# A nanobody at the surface of a BrnT family toxin

We began with a 118-residue nanobody that had no settled way of sitting on its target, a BrnT family toxin from Alphaproteobacteria. The structures and effects you will meet here were all computed, and none has experimental confirmation.

Here is the target, possibly one domain of the full protein: MDFEWDETKRLKNIKKHALDFIDAVVLFSNPHLTGLAKTIDAEERQLATGMIEDVCVNAVFTMRGSTIRIISMRRARDAEKQRYQKIFSS

And here is the starting nanobody: QVQLQESGGGLVQAGGSLRLSCAASGTVDSILITGWYRQAPGKERELVAGITRNGARFYADSVKSRFTISRDNAKNTVYLQMNSLKPEDTAVYYCAASISPGSEEVYWGQGTQVTVSS

A model of the two together, with the target as the first chain:
């Protein structure tokens, strides 16, 4: 499984959210939920909710063939975190 | 306590290839992600490619399809195969090992120069 990103957006995401796209590989390597996001634009975007250490994180991504393109990352909101915990019984 | 030793840099003509190596020692079982970064003069250090403990790989847009990251677990060594090199790839390449997400504990190598002549 491979990942890609726009480096300018990665740097912006670090400044805005203190989350680095490189850590998305950790999120996808741990138990995670996918496909929770609804289409908001004409673009097929998906959400992944998972853990990076003790932090529950949402990543916005799209598929480019079999490659995951990371668009943004932020800490999960309380409702999103609770949905995650309910499914994985943490 | 992770130590990283890079090798494989040098001068190469455009269109050529180089293979960088990053040998890790110390508490290598603690490494979650090994990554290659590069920094050209006057530019910010950018993440080029990385590989996780479980073998997931990632690449920046600027190098995908030209660079391949791989790992030899028996040697605790991560490789960056760089093909179809361009003058724009000229930089000091750094190996970095993350043992926790974020930037809390990242270990860096000393860097190896890659120069691509036109």
């Amino acid at each position: 499984m491979d990942f890609e990103w726009d480096e300018t957006k990665r740097l912006k995401n670090i400044k805005k959210h203190a989350l680095d796209f490189i850590d998305a590989v950790v999120l996808f390597s741990n138990p995670h939920l996918t496909g929770l996001a609804k289409t908001i634009d004409a673009e097929e975007r998906q959400l992944a909710t998972g853990m990076i250490e003790d932090v529950c994180v949402n990543a916005v991504f799209t598929m480019r063939g079999s490659t995951i393109r990371i668009i943004s990352m932020r800490r999960a909101r309380d409702a999103e975190k609770q949905r995650y915990q309910k499914i994985f019984s943490s | 306590q992770v130590q990283l030793q890079e090798s494989g840099g040098g001068l190469v003509q455009a269109g050529g290839s180089l293979r960088l190596s990053c040998a890790a020692s110390g508490t290598v079982d603690s490494i979650l992600i090994t990554g290659w970064y590069r920094q050209a003069p006057g530019k910010e250090r950018e993440l080029v490619a990385g590989i996780t403990r479980n073998g997931a790989r990632f690449y920046a847009d600027s190098v995908k399809s030209r660079f391949t990251i791989s790992r030899d677990n028996a040697k605790n060594t991560v490789y960056l195969q760089m093909n179809s090199l361009k003058p724009e790839d000229t930089a000091v390449y750094y190996c970095a090992a993350s043992i926790s997400p974020g930037s809390e504990e990242v270990y860096w190598g000393q860097g190896t120069q890659v120069t691509v002549s036109s």

Numbering runs sequentially along each chain, without an antibody scheme. Each variant was built on the best design so far, which I will call the template, and compared with it. Replacements were always in the binder.

## CDR1 and CDR3

We came first to L to D at position 32, in CDR1, which was predicted to leave the binder holding the target less tightly. A hydrophobic side chain had become a short, charged one. Neither design had a reliable placement, however, so no particular contact explained the loss.

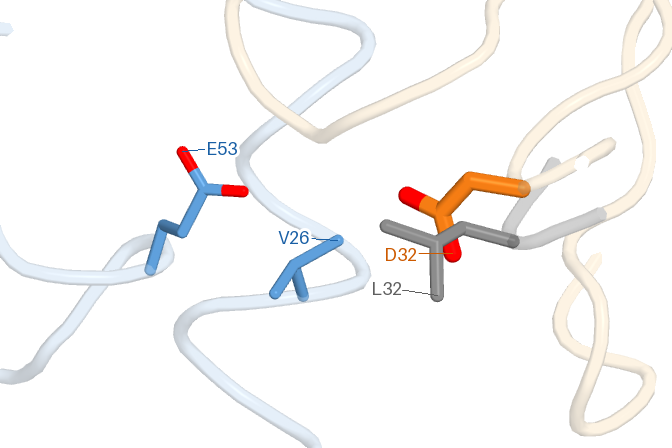
The replacement L to D at position 32 with target V26 and E53, the old side chain in gray, the new one in orange and target residues in blue. Dashes in these pictures mark polar contacts in a single prediction; the text counts only contacts that most of the models share.

With P to I at position 101, in CDR3, the predicted grip was about the same. Unlike the template, this variant could be placed, with I101 resting against target V26 and E53. Isoleucine suits a valine neighbour, but that contact brought no net gain.

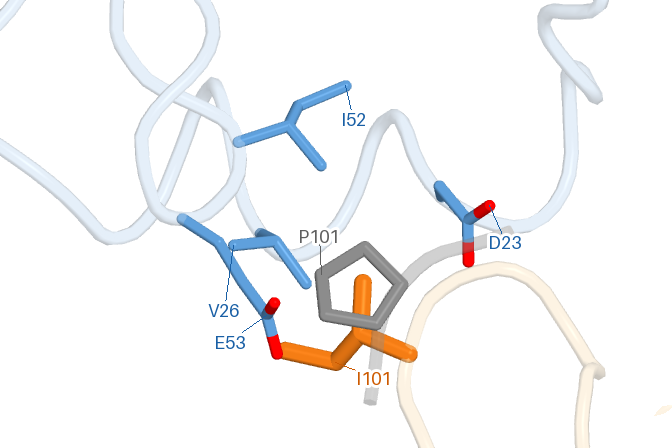
P to I at position 101, with target D23, V26, I52 and E53.

Carrying S to R at the neighbouring position 100, the binder was unchanged in predicted binding. Where the serine had no dependable contacts to inspect, arginine formed a salt bridge with target E53. Such pairs often earn little at a surface, since both charges were already well served by water.

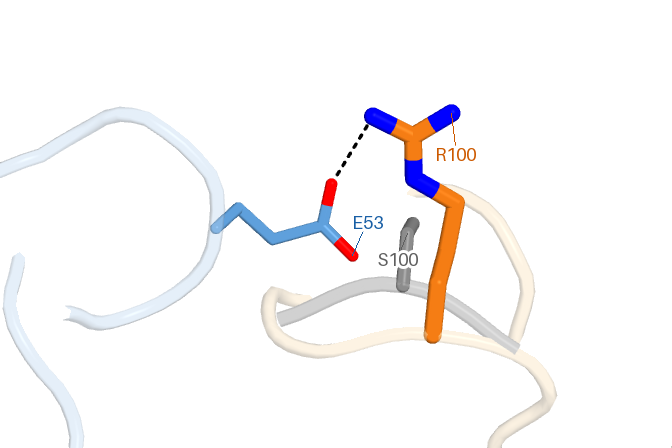
S to R at position 100, with target E53.

## CDR2 and the loops around it

The variant with N to D at position 54, in CDR2, was expected to bind about as tightly as the template. The replacement added a negative charge with little change in shape, and the binder's position remained uncertain.

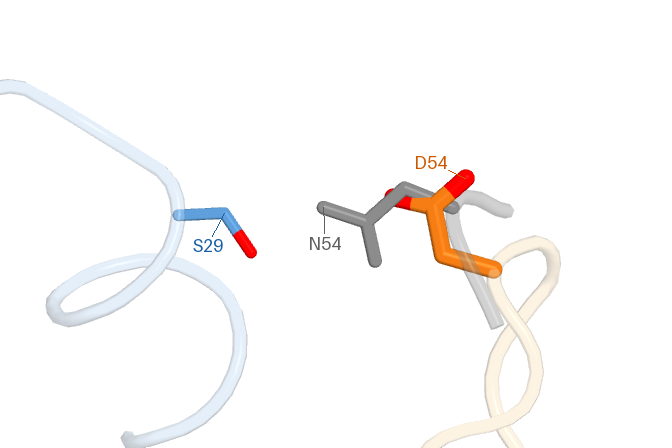
N to D at position 54, with target S29.

Carrying both T to L at position 52 and R to T at position 57, the binder formed a weaker predicted interaction. CDR2 had gained hydrophobic bulk in one place and lost a long, positive side chain in another. With no trustworthy pose, we could not assign the cost to either.

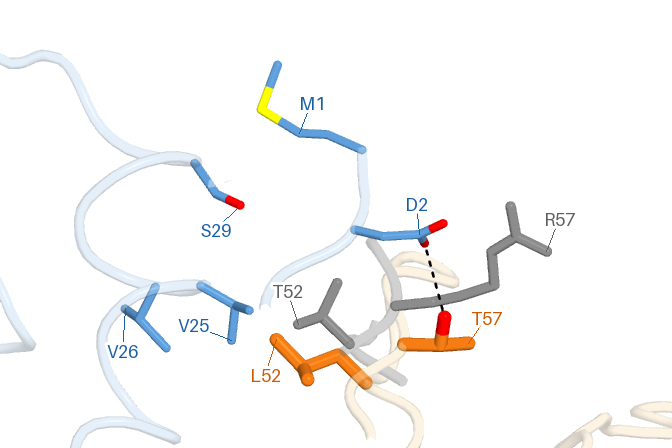
T to L at position 52 and R to T at position 57, with target M1, D2, V25, V26 and S29.

F to W at position 58, also in CDR2, probably loosened binding, according to the prediction. The larger ring may have been harder to accommodate, but that was only an inference, because neither version settled on the target.

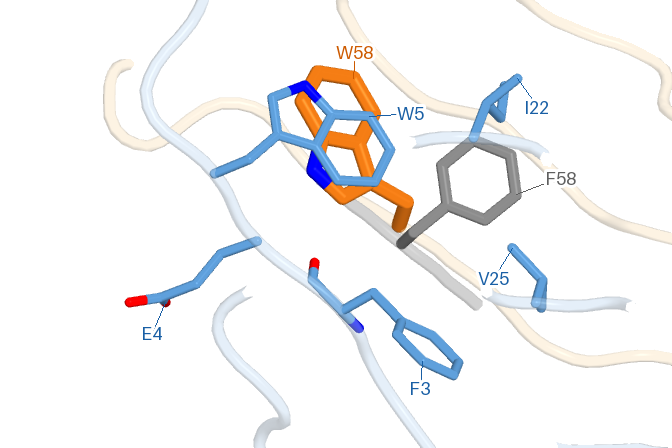
F to W at position 58, with target F3, E4, W5, I22 and V25.

With G to R at position 102, in CDR3, the modelled grip stayed about the same. This variant did find a pose, in which R102 lay against target I52 and V55 but also came close to target R75. Useful packing by its long stem may have been offset by repulsion between the positive tips.

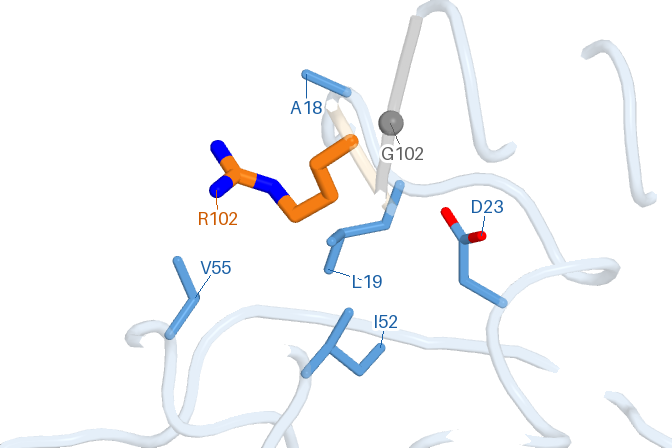
G to R at position 102, with target A18, L19, D23, I52 and V55.

Carrying R to Y at position 57, the binder was impaired in predicted binding, again without a clear placement. Both variants that removed this arginine had now lost ground, and this one changed nothing else. That suggested its charge or reach was useful.

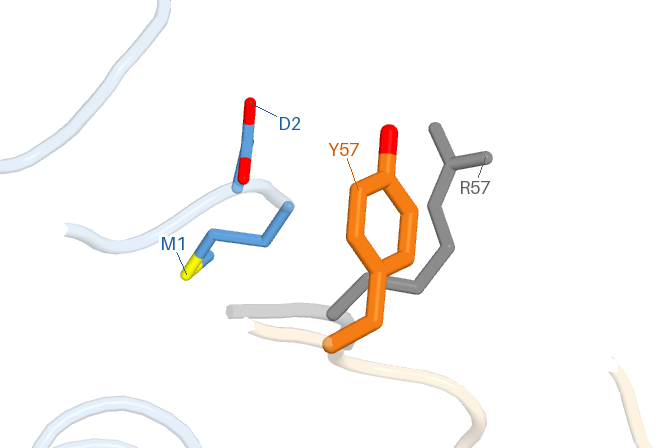
R to Y at position 57, with target M1 and D2.

The variant combining L to M at position 32 with F to W at position 58 was computed to bind less tightly than the template. There were no reliable contacts to compare. Tryptophan had already been unfavorable alone, so all we learned about methionine was that it did not rescue it.

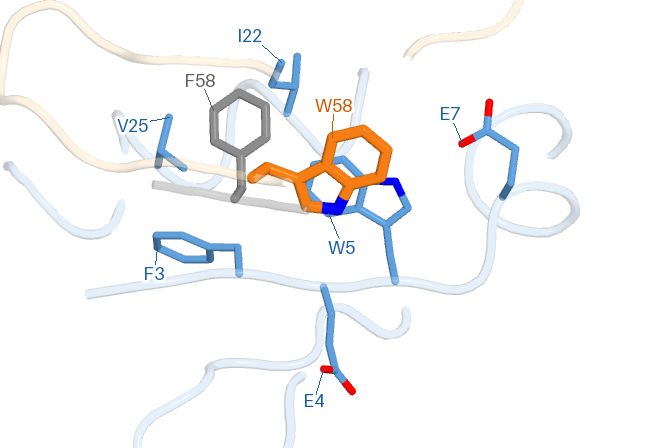
F to W at position 58, with target F3, E4, W5, E7, I22 and V25.

Carrying Y to F at position 59, in CDR2, the binder formed a stronger predicted interaction, and this became the template. It now had a defined pose, with the backbone of F59 hydrogen bonded to the backbone of target F3 and W5, in the strand near the target's N terminus. Notice that the replacement removed only a side-chain hydroxyl, while these bonds belonged to the main chain. I would infer an indirect effect, perhaps letting CDR2 lie more comfortably along that strand.

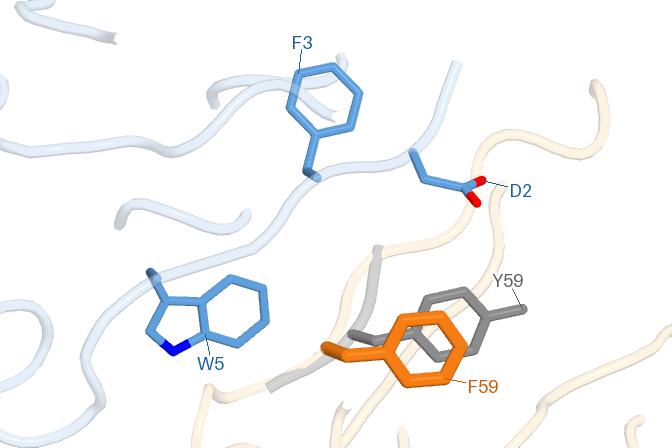
Y to F at position 59, with target D2, F3 and W5.

## CDR3 and the contacts around target I22

Together, S to R at position 100 and G to L at position 102 were predicted to tighten binding, and both were carried forward. Serine had only brushed target E53, whereas arginine made a salt bridge with it. Leucine kept the glycine's backbone hydrogen bond to target D23 and added packing against target D23, I52 and V55, although binder I33 lost touch with target V25.

Leucine plausibly covered that hydrophobic patch without bringing the charge that arginine had brought there. Still, R100 had been tested alone only on the earlier template, and L102 not at all, so the credit belonged to the pair.

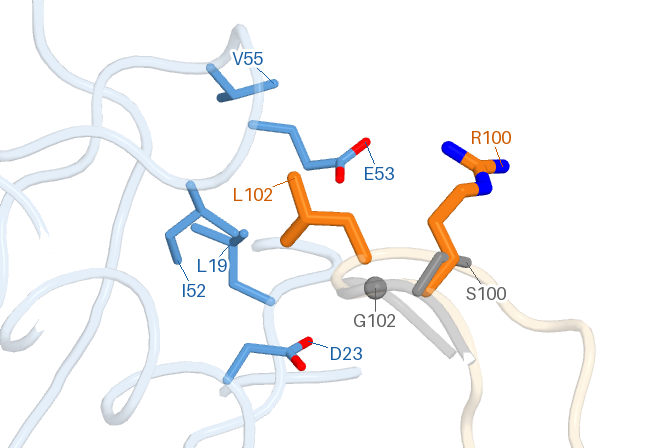
S to R at position 100 and G to L at position 102, with target L19, D23, I52, E53 and V55.

With F to Q at position 58, the predicted grip improved, giving us a new template. Phenylalanine had touched target F3, W5, I22 and V25, and glutamine kept all but V25. Nearby, binder R57 traded a backbone bond with target M1 for a hydrogen bond involving target D2, and binder D61 came to rest on target W5. Packing against target D23 passed from binder L102 to P101.

Why would a polar residue do well among such hydrophobic neighbours? The contacts gave no direct answer. A slimmer, flexible side chain may have let the surfaces settle together, which would also fit the loss with bulky tryptophan.

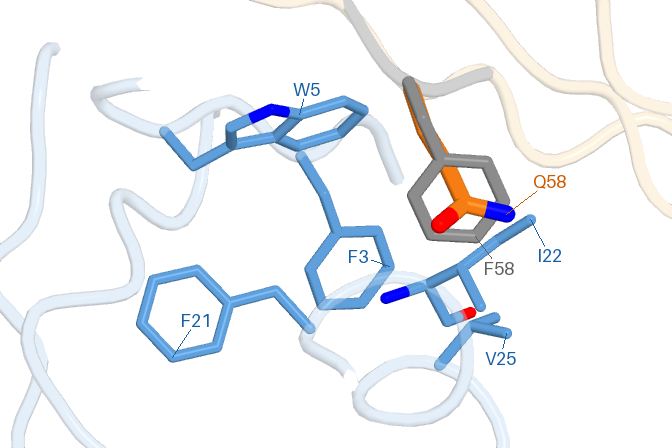
F to Q at position 58, with target F3, W5, F21, I22 and V25.

Carrying I to T at position 33 and S to Y at position 103, the binder was greatly impaired in predicted binding. In the template, I33 of CDR1 had leaned on target I22, while S103 of CDR3 had no consistent partner. The variant lost its defined pose altogether, and this comparison could not separate the added polarity at one site from the added bulk at the other.

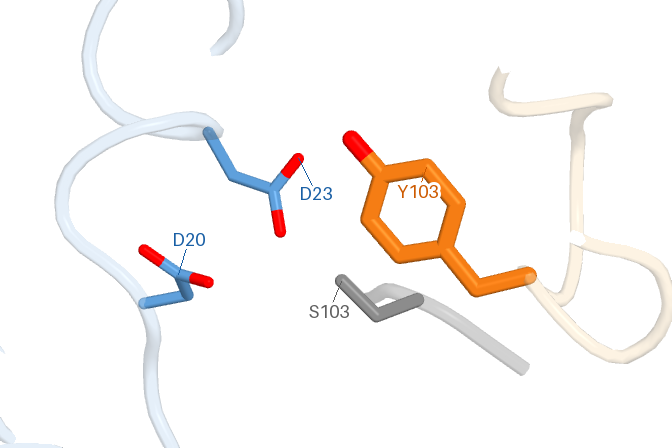
S to Y at position 103, with the variant laid onto the template's pose and target D20 and D23 drawn.

The variant with I to V at position 33 was expected to bind less tightly than the template. Valine still touched target I22, just as isoleucine had. Being one carbon smaller, it presumably filled the space against that helix residue less completely.

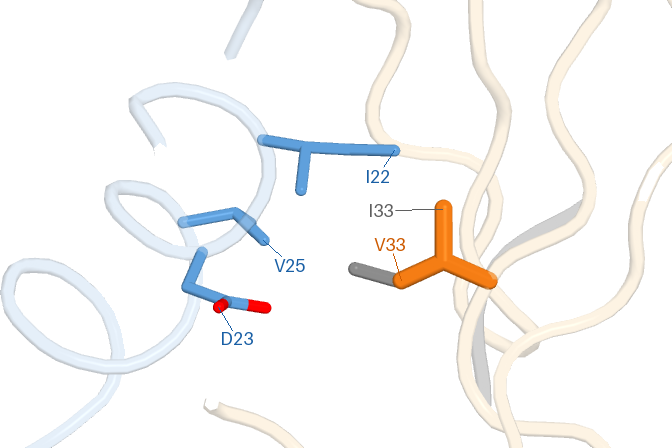
I to V at position 33, with target I22, D23 and V25.

Carrying Q to K at position 58, the binder formed a far weaker predicted interaction. Glutamine had been tucked against target F3, W5 and I22, and with lysine there was no longer a credible pose. Both side chains are flexible, so the likely problem was placing a full charge among those hydrophobic residues.

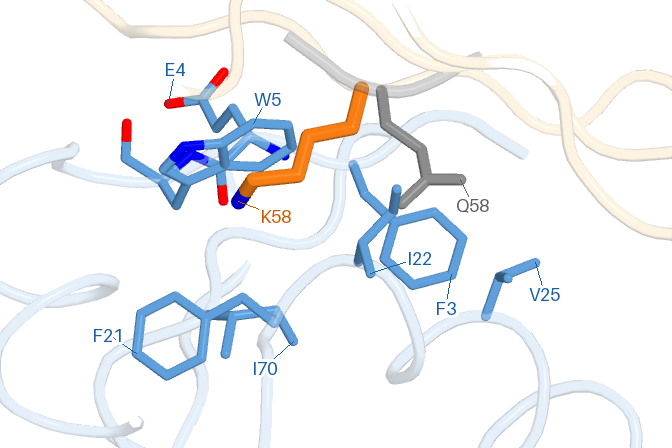
Q to K at position 58, with the variant laid onto the template's pose and target F3, E4, W5, F21, I22, V25 and I70 drawn.

## The target's N terminus and the D23 surface

A to D at position 56, in CDR2, probably tightened binding, by the computed comparison, and it entered the template. Alanine had only grazed target M1 and V25. Aspartate packed against both and hydrogen bonded to the backbone of M1, a natural role for a short side chain that accepts hydrogen bonds.

Binder R57 also regained its backbone bond with target M1, giving up the one involving target D2. Better anchoring at this end of the chain seemed to outweigh a new, unfavorable approach of binder E104 to target E53.

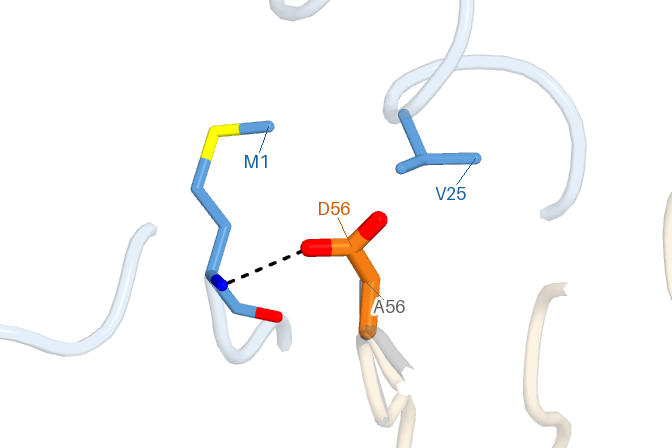
A to D at position 56, with target M1 and V25.

With I to T at position 33, this time alone, the predicted grip was worse. Threonine kept contact with target I22 and even added a hydrogen bond to target D23. Elsewhere, though, binder E44 lost its salt bridge to target K15, binder D56 its packing on target M1, and binder F59 its backbone bond with target W5.

As with valine, a smaller side chain seemed to support the interface less well. The loss was milder than when Y103 came along too, hinting that tyrosine had added to that cost, although the templates differed.

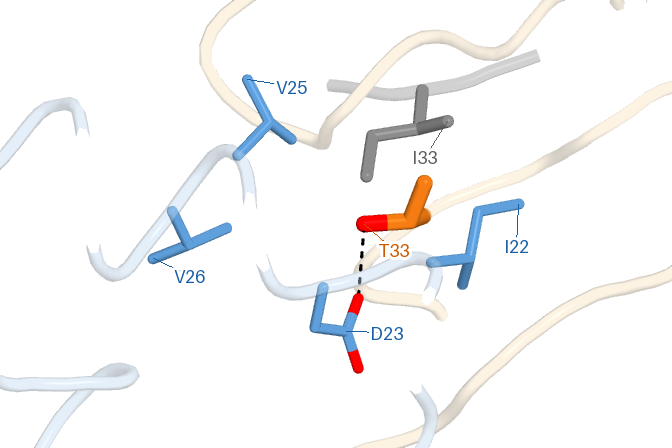
I to T at position 33, with target I22, D23, V25 and V26.

Carrying L to Y at position 102, the binder was severely impaired in predicted binding. Leucine had fitted against target I52 and V55 while its backbone bonded to target D23, and with tyrosine the binder could no longer be placed reliably. Since flexible arginine had been tolerated here on the starting template, the broad, rigid ring was a likelier obstacle than length.

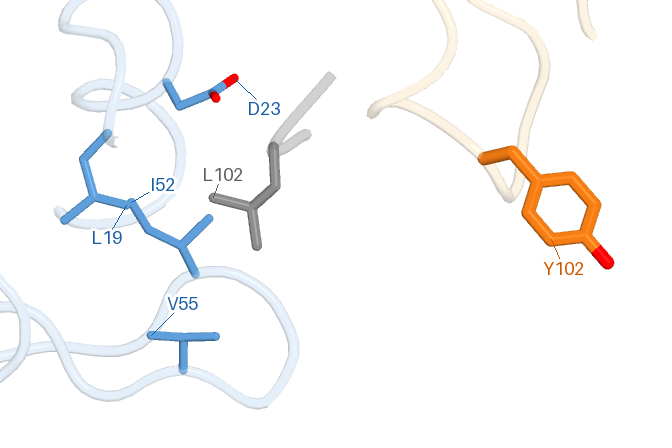
L to Y at position 102, with the variant laid onto the template's pose and target L19, D23, I52 and V55 drawn.

## The whole interface

The best design overall carried A to D at position 56, F to Q at 58, Y to F at 59, S to R at 100 and G to L at 102. It had a well-defined pose and was predicted to bind far better than the start.

Here is its sequence: QVQLQESGGGLVQAGGSLRLSCAASGTVDSILITGWYRQAPGKERELVAGITRNGDRQFADSVKSRFTISRDNAKNTVYLQMNSLKPEDTAVYYCAASIRPLSEEVYWGQGTQVTVSS

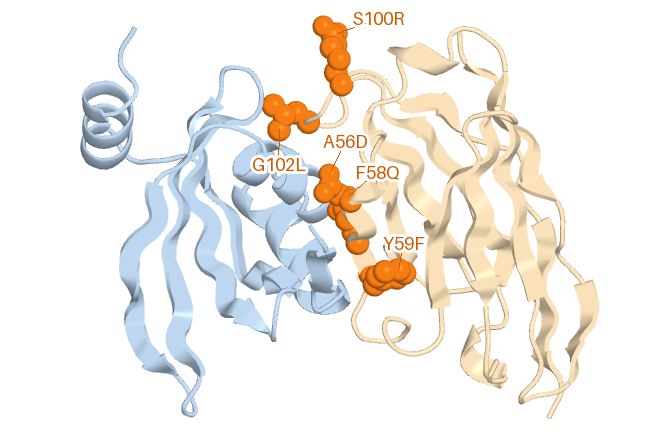
The whole final complex, with the target in pale blue, the binder in pale orange and the side chains that differ from the start as orange spheres.

So what did this target want? Above all, the predictions favored a binder lying backbone to backbone along its N-terminal strand. Binder R57 bonded in this way to target M1 and F3, F59 to target F3 and W5, and D61 to target W5. Among side chains, they favored a short hydrogen-bond acceptor at 56, arginine at 57 to pair with target D2, slim and uncharged glutamine at 58, and phenylalanine over tyrosine at 59.

They also favored aliphatic side chains of the appropriate size, with isoleucine at 33 against target I22 and leucine at 102 against target I52 and V55. Beside the latter, binder P101 covered target D23, V26, I52 and E53. Arginine at 100 arrived with the leucine, but its salt bridge was not a steady feature of the final complex, so its value remained uncertain.

The framework took part too, though no variant tested it. Binder L47 packed on target W5, R10 and I22, while binder E44, D61 and K64 formed salt bridges with target K15, R69 and E4, respectively. Some like charges remained close, including binder D61 with target E4 and D6.

Finally, the predictions argued against shrinking position 33, putting aspartate at 32, removing the arginine at 57, placing tryptophan or lysine at 58, and placing tyrosine at 102. An extra salt bridge or hydrogen bond was not enough on its own, and the favored designs were those in which the whole set of contacts held together.